# Recognition of a squid exchanger regulatory protein by an antibody Fv

The target is sodium/calcium exchanger regulatory protein 1 from the squid Doryteuthis pealeii. The site is a largely helical patch with adjoining loops, and the binder is an antibody Fv with a heavy chain (HC) and a light chain (LC).

Target sequence: MAADLAGKWILESSENFDDYMKAVGVGMVMRKMANAATPTQEIKIDGDSWSIKTSTTFKTTDISFTIGQEFDETTGDGRKIKTTCKIDGNAMIQDQKGSPDSILSREVKDGKMHMILKVNDVVCTRIYKRVD

Starting Fv: VH: QVQLVQSGAEVKKPGASVKVSCKAFGYTSIGSLMHWVRQAPGQGLEWVGWIFWYNGNTKYAQKFQGRVTMTRDTSISTAYMELSRLRSDDTAVYYCARVDLKLKDHPIAVWGQGTMVTVSS VL: DIQMTQSPSSVSASVGDRVTIACRASQDINKYANWYQQRPGKAPQLLIYAATSLHSGVPSRFSGSGSGTDFTLTINSLQPEDFATYYCQQNWTGPFTFGGGTKLEIK

Backbone model:
């Protein structure tokens, strides 16, 4: 269930993140920091109201939104975009409308959060384990 | 404001090594990069490499691979560049330079005063 | 490696003139082009970052434009202190690379 996303998560594995960041226009300095980071995500869910706090040694970002309602998002790399989030089965989909567009999905599978980041033909997979 | 102060001029013979230091004063971020850039007399700027302050990882320009080593000591806010097997065409002013993480896209914004390294027989 | 091709290599101009310096990247570097001014005997100083952003304290007669592969530094109404060498530089990916420089001389 998408509600299973609530809680604290820490990055366990990552694949193609550098290519994803290049595709969305993130420069080498920020990519170097992001690739060295081991982020945590704290996801809070109250009905349709969600918040996601992503923390690293370098930076903390926090977004709050209502499912189905477009909001202004400033990404970790500083892009100012329009974002709408929706529930699709067991996944929460974060649809980022920018230059370029990007789609992020989060779904709990076998007790781990599978985060998929897509832009154009690039697919990045980041697996998080639960932290109580 | 960050200020970078480099070690003094060096005169070396071909085949020797040189180690240049660069001490940072003021605010520095662990996510920043310290670059080394050289300039031969009357010539343009040539990137030598960088060191990632957070973990000490480095990247060097291909022409310097195997001859350059960059290190840092975070306890004294100091970066080092060592260049070995010196040749006369290594004669240059060597600059350390640091990115400013507060500026969009994180450009190199702070430069040391430069260290003249002269390689002559 | 991304090559930065800078033109012209030198410009002779008078105070009050408008000067344009071009820089071309060998591949798409998005907006990750920076411009530096170097006066004789001094370290380079940042003028423009992210292709178009003026660094703090840089006079408004300096401007940058471009994205992708083609970038331009423009100096409107040259002042005596502007006679220096100018470098473009990319910070999209390592190794970072500089253009060959443009020496701006008084006519």
């Amino acid at each position: 269930m998408a509600a299973d996303l609530a809680g604290k998560w820490i990055l366990e594995s990552s694949e193609n993140f550098d290519d994803y960041m290049k595709a969305v226009g993130v420069g080498m300095v920020m990519r170097k920091m992001a690739n060295a980071a081991t982020p945590t995500q704290e996801i809070k869910i109250d009905g349709d109201s969600w918040s996601i706090k992503t923390s690293t040694t370098f930076k903390t970002t926090d977004i709050s939104f209502t499912i189905g309602q477009e909001f202004d998002e400033t990404t970790g790399d500083g892009r100012k975009i329009k974002t709408t989030c929706k529930i699709d089965g067991n996944a929460m989909i974060q649809d980022q409308k920018g230059s370029p567009d990007s789609i992020l999905s989060r779904e709990v599978k076998d007790g781990k959060m599978h985060m998929i980041l897509k832009v154009n033909d690039v697919v990045c997979t980041r697996i998080y384990k639960r932290v109580d | 404001q960050v200020q970078l102060v480099q070690s003094g001029a060096e005169v070396k013979k071909p085949g020797a090594s040189v180690k240049v230091s660069c001490k940072a004063f003021g605010y520095t971020s662990i996510g920043s990069l310290m670059h080394w850039v050289r300039q031969a007399p009357g010539q343009g700027l040539e990137w030598v490499g960088w060191i990632f302050w957070y973990n000490g990882n480095t990247k060097y320009a291909q022409k310097f691979q195997g001859r350059v080593t960059m290190t840092r000591d975070t306890s004294i806010s100091t970066a080092y560049m060592e260049l070995s097997r010196l040749r006369s065409d290594d004669t240059a002013v060597y600059y350390c330079a640091r990115v400013d993480l507060k500026l969009k896209d994180h450009p190199i914004a702070v430069w040391g005063q430069g260290t003249m390294v002269t390689v002559s027989s | 490696d991304i090559q930065m091709t800078q033109s012209p290599s030198s410009v002779s101009a008078s105070v009050g003139d408008r000067v344009t310096i071009a820089c071309r990247a060998s591949q798409d570097i998005n907006k990750y082009a920076n411009w530096y001014q170097q006066r004789p005997g001094k370290a380079p100083q940042l003028l423009i970052y992210a292709a178009t952003s003026l660094h703090s304290g840089v006079p408004s007669r300096f401007s940058g434009s471009g994205s992708g592969t083609d970038f331009t530094l423009t100096i409107n109404s040259l002042q005596p202190e502007d006679f220096a060498t100018y470098y473009c530089q990319q910070n999209w990916t390592g190794p970072f690379t500089f253009g060959g420089g443009t020496k701006l001389e008084i006519k």

On the target, the helical part offers nonpolar M28, V29, M30, M33 and A36, together with positively charged K22, R31 and K32. The loops contribute G25, V26, G27, T57 and F58. Below, antibody residues always carry HC or LC, and unprefixed residues belong to the target. Numbering is sequential along each chain and follows no antibody scheme.

All structures and effects on binding are computed estimates, presumably reasonable but not measured. Each candidate is built on and compared with the template, the best design so far, beginning with the starting Fv.

## HC V99I + HC H106F + LC W92F

When these replacements enter the template, predicted binding weakens. LC W92 lies against K22, G25, V26 and G27, whereas phenylalanine covers only G25, although the backbone hydrogen bonds to M28 and R31 survive. HC I99 still meets V29, and HC F106 adds M33 to the histidine's contacts with V29 and M30. Losing the broad indole surface is a plausible cause, but it is not isolated.

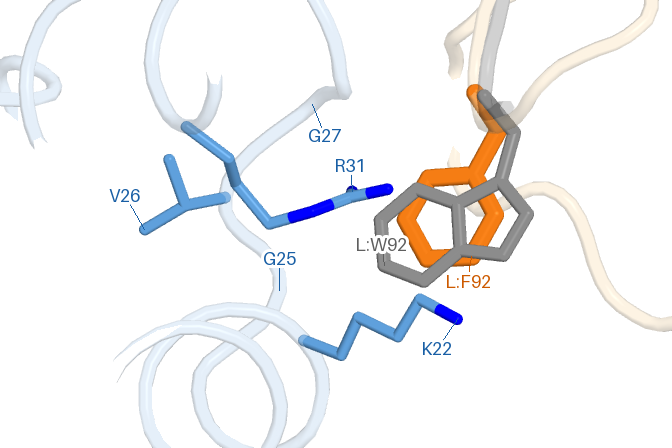
LC W92F is shown with the old side chain gray, the new one orange, and target K22, G25, V26, G27 and R31 blue. Throughout, dashed lines are the polar contacts of just the one model drawn; the text goes by what most predictions agree on, which may be fewer bonds.

## HC W50M + LC N91W + LC F96S

Modelled binding strength for this candidate seems lower than for the template. HC M50 retains contact with M28 and K32, and LC W91 reaches M28 and V29 where asparagine only grazed M28. However, LC S96 gives up the phenylalanine's contact with M28, HC F52 loses K32 and A36, and HC I30 loses F58. New contacts, including a hydrogen bond from HC Y54 to T57, apparently fail to compensate.

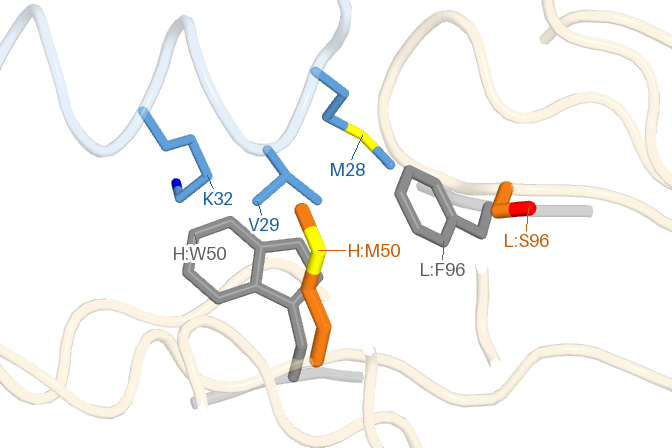
HC W50M and LC F96S are shown with target M28, V29 and K32.

## HC I30N + HC F52Y + LC Y32L

The predicted outcome is a large loss of binding. In the template, HC I30 touches F58, HC F52 rests among K32, M33, A36 and F58, and LC Y32 hydrogen-bonds to the backbone of G25 and G27. The replacements add polarity at nonpolar contacts and remove the light-chain hydroxyl. Either could be costly, but the candidate cannot be placed reliably on the target, so its contacts are unknown.

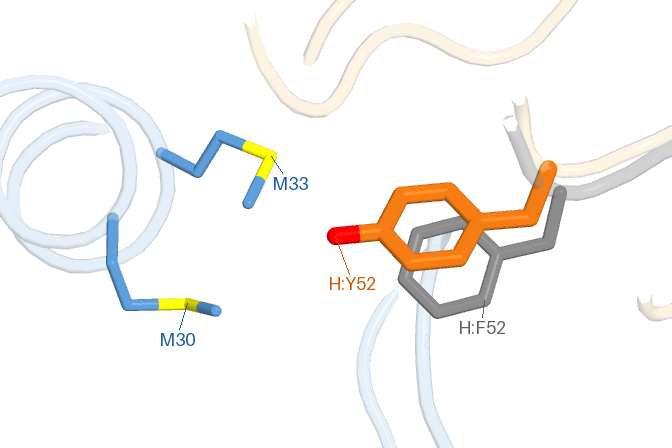
HC F52Y is shown with target M30 and M33, the old binder laid onto the new pose.

## HC G31I + HC L33I + LC W92L

Prediction places this candidate far below the template, with no dependable binding geometry. HC G31I adds bulk close to M33 and F58, HC L33I reshapes a contact with M28, and LC W92L removes the ring lying along the G25 to G27 loop. Crowding and lost surface are both possible explanations.

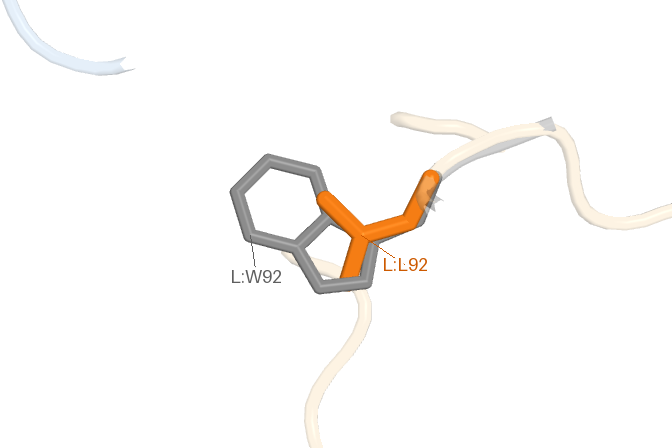
LC W92L is shown with the old binder laid onto the new pose and no target residue near enough to draw.

## HC F52A + LC W92Y + LC T93W

The expected affinity trails that of the template by a wide margin, and the bound arrangement is uncertain. Alanine removes the ring that meets M33 and its neighbours, tyrosine offers the loop less surface than tryptophan, and LC T93W replaces a small hydrogen-bonding partner of R31 with a bulky one. Their individual costs cannot be separated.

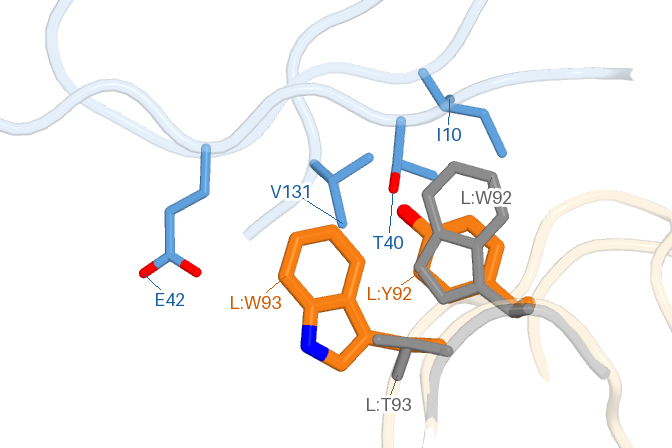
LC W92Y and LC T93W are shown with target I10, T40, E42 and V131, the old binder laid onto the new pose.

## HC I30D + HC A109G + LC T93D

When these replacements are introduced, predicted binding improves greatly. Where LC T93 hydrogen-bonds to R31, aspartate forms salt bridges with K22 and R31. HC D30 keeps little of the isoleucine's contact with F58, and HC position 109 has no lasting contact before or after. Charge pairing is the likeliest source of the gain, though it is not tested alone. All three replacements pass into the template.

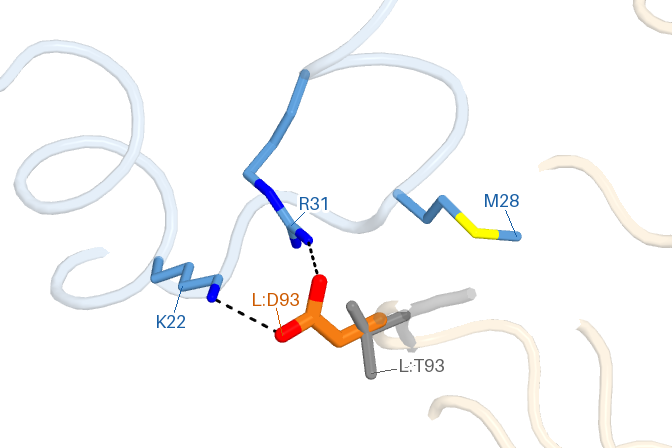
LC T93D is shown with target K22, M28 and R31.

## HC H106I + LC D93L + LC G94I

Computed binding strength seems far lower than for the template, and no trustworthy complex emerges. Leucine cannot make the salt bridges of LC D93 with K22 and R31, which may explain much of the loss. The candidate also replaces the histidine against V29 and M30 and puts a branched side chain on a glycine near M28.

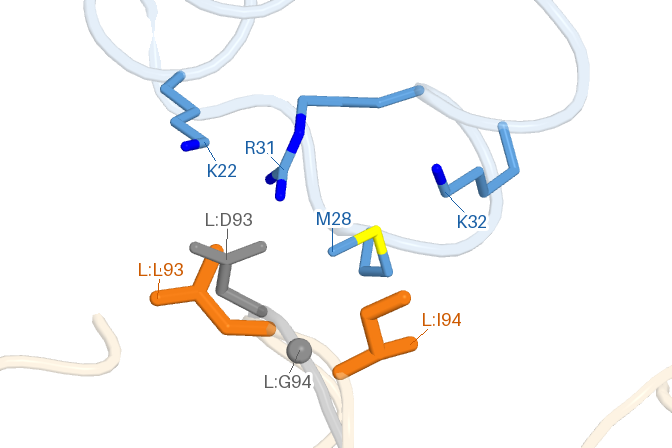
LC D93L and LC G94I are shown with target K22, M28, R31 and K32.

## HC N57E

The outcome of HC N57E is a slight gain in predicted binding. Asparagine has no persistent partner on the target, whereas the longer, negatively charged glutamate forms a salt bridge with K32. Since nothing else is replaced, this pairing is a reasonable explanation. HC E57 joins the template.

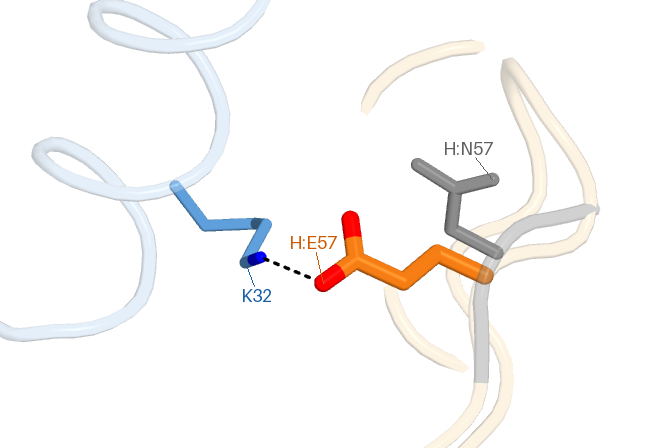
HC N57E is shown with target K32.

## HC F52R

Modelling places HC F52R far below the template. Phenylalanine contacts K32, M33 and A36, while arginine keeps only K32. The salt bridge from HC E57 to K32 also disappears, as does the contact of LC W92 with V26. A positive charge appears poorly suited to a nonpolar patch bordered by a lysine.

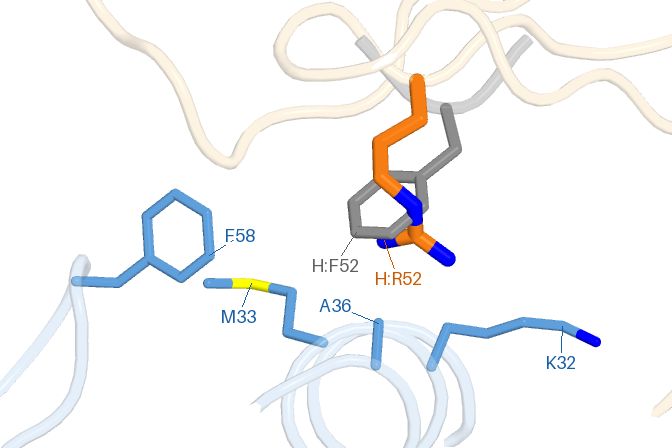
HC F52R is shown with target K32, M33, A36 and F58.

## HC L33F + HC K104R + HC H106Y

The predicted affinity roughly equals that of the template. HC L33 only brushes the helix, whereas phenylalanine sits against V29, K32 and M33. HC Y106 preserves the contacts with V29 and M30, and HC position 104 remains without a steady partner. Elsewhere, HC V99 loses V29, and LC W92 loses its K22 contact and its backbone hydrogen bond to R31. Gains and losses may cancel, and the template is retained.

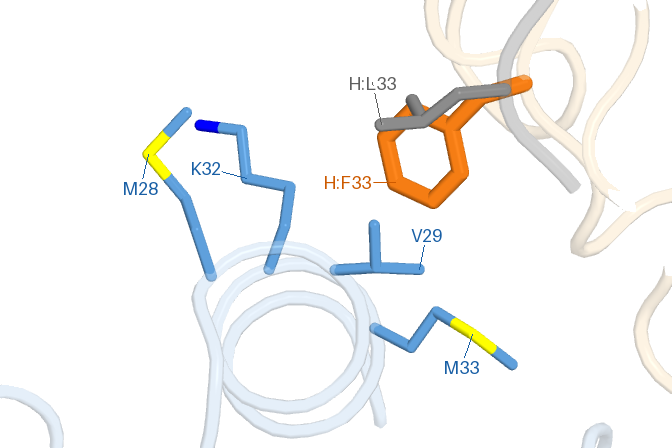
HC L33F is shown with target M28, V29, K32 and M33.

## HC F52E + HC E57Y + LC D93Q

With these replacements in the template, predicted binding weakens sharply, and the Fv has no reliable placement. The candidate removes the carboxylates that pair with K32, K22 and R31, and puts a new one in place of the ring against M33 and A36. Negative charge presumably helps only where it can meet a basic partner without displacing nonpolar contact.

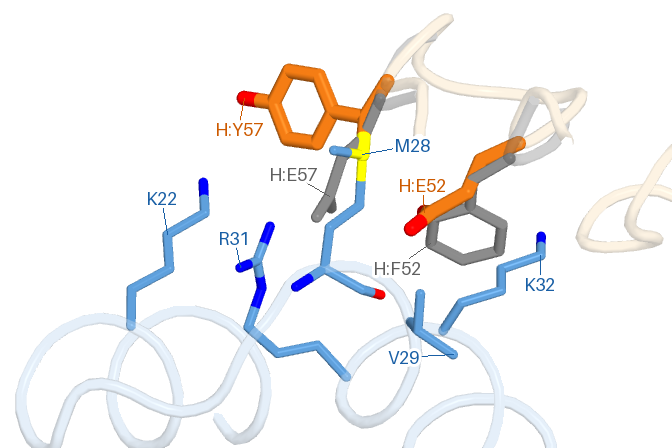
HC F52E and HC E57Y are shown with target K22, M28, V29, R31 and K32, the old binder laid onto the new pose.

## HC W53F + HC H106Q + LC Y32N

Expected binding strength for this candidate falls below the template's. HC Q106 keeps V29 and M30 and adds a hydrogen bond to the M30 backbone, while HC position 53 has no stable contact in either form. LC N32, however, loses the tyrosine's hydrogen bonds to G25 and G27. LC W92 also loses its backbone bond to M28, and HC F52 its contacts with K32 and A36. A looser hold on the loop may contribute.

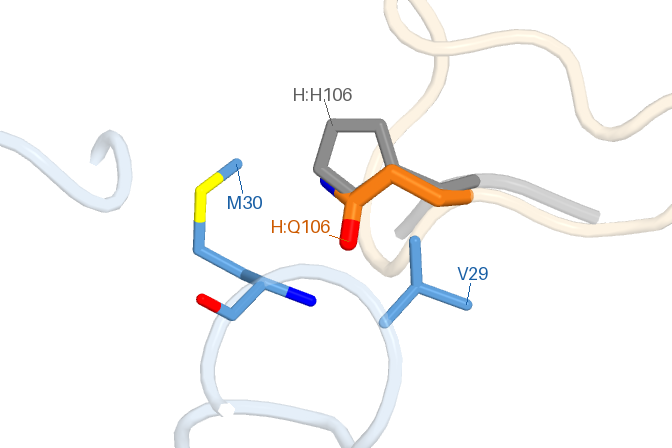
HC H106Q is shown with target V29 and M30.

## LC D93E

The computed outcome of LC D93E is a loss of binding. Glutamate keeps the salt bridges with K22 and R31, and HC L33 and LC F96 even gain contact with V29, so the contacts do not explain the result. The longer side chain may cost more to hold in place.

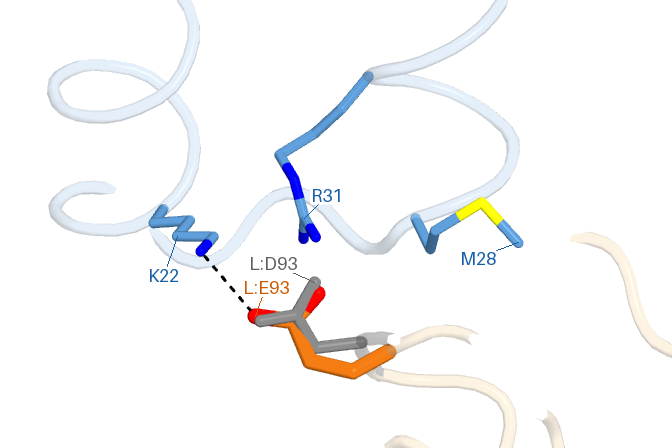
LC D93E is shown with target K22, M28 and R31.

## HC D30I + HC V99T + LC G94N

Prediction places this candidate slightly above the template. HC D30I restores the starting isoleucine, which lies against T57 and F58 where aspartate scarcely reaches F58. LC N94 makes fuller contact with M28 than glycine does, while HC T99 largely gives up the valine's contact with V29. The added contacts may narrowly outweigh that loss, and all three replacements are kept.

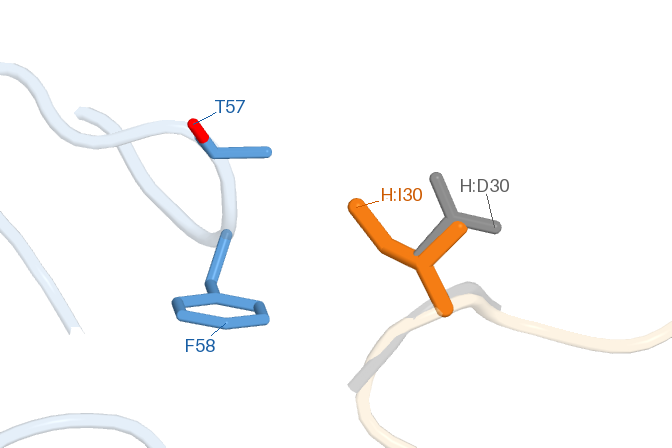
HC D30I is shown with target T57 and F58.

## The resulting Fv

The best design of the series differs from the start by HC N57E + HC V99T + HC A109G + LC T93D + LC G94N. It is predicted to bind far better than the starting Fv, and its interface is modelled with confidence.

Final Fv: VH: QVQLVQSGAEVKKPGASVKVSCKAFGYTSIGSLMHWVRQAPGQGLEWVGWIFWYNGETKYAQKFQGRVTMTRDTSISTAYMELSRLRSDDTAVYYCARTDLKLKDHPIGVWGQGTMVTVSS VL: DIQMTQSPSSVSASVGDRVTIACRASQDINKYANWYQQRPGKAPQLLIYAATSLHSGVPSRFSGSGSGTDFTLTINSLQPEDFATYYCQQNWDNPFTFGGGTKLEIK

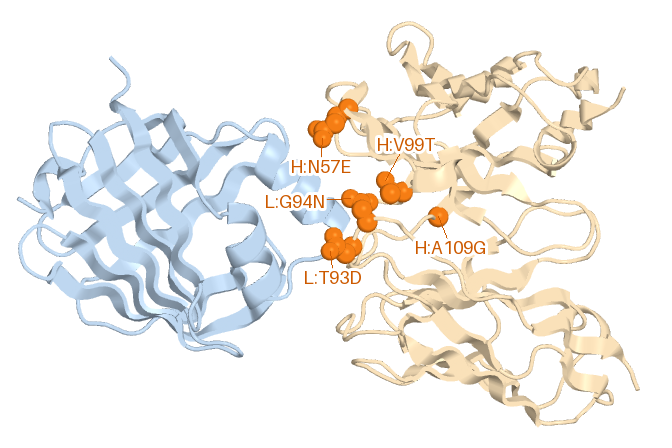
The final complex is shown with the target pale blue, the binder pale orange, and side chains that differ from the start as orange spheres.

## What the target asks of a binder

The predictions favor an aromatic core flanked by acidic residues. HC F52 covers the patch around M33 and A36, HC W50 and LC F96 meet M28, and LC W92 and LC Y32 hold the G25 to G27 loop through ring contact and hydrogen bonds. HC I30 and HC Y54 cover T57 and F58, while HC L101 meets M33. HC H106 meets V29 and M30, contacts that several other side chains also make.

For the target's basic residues, the predictions favor glutamate at HC 57 opposite K32, and aspartate, in preference to glutamate, at LC 93 opposite K22 and R31. They argue against charge at HC 52, most directly against arginine. They also disfavor shrinking LC W92, replacing LC Y32 or neutralizing LC D93, although that evidence comes only from combined replacements.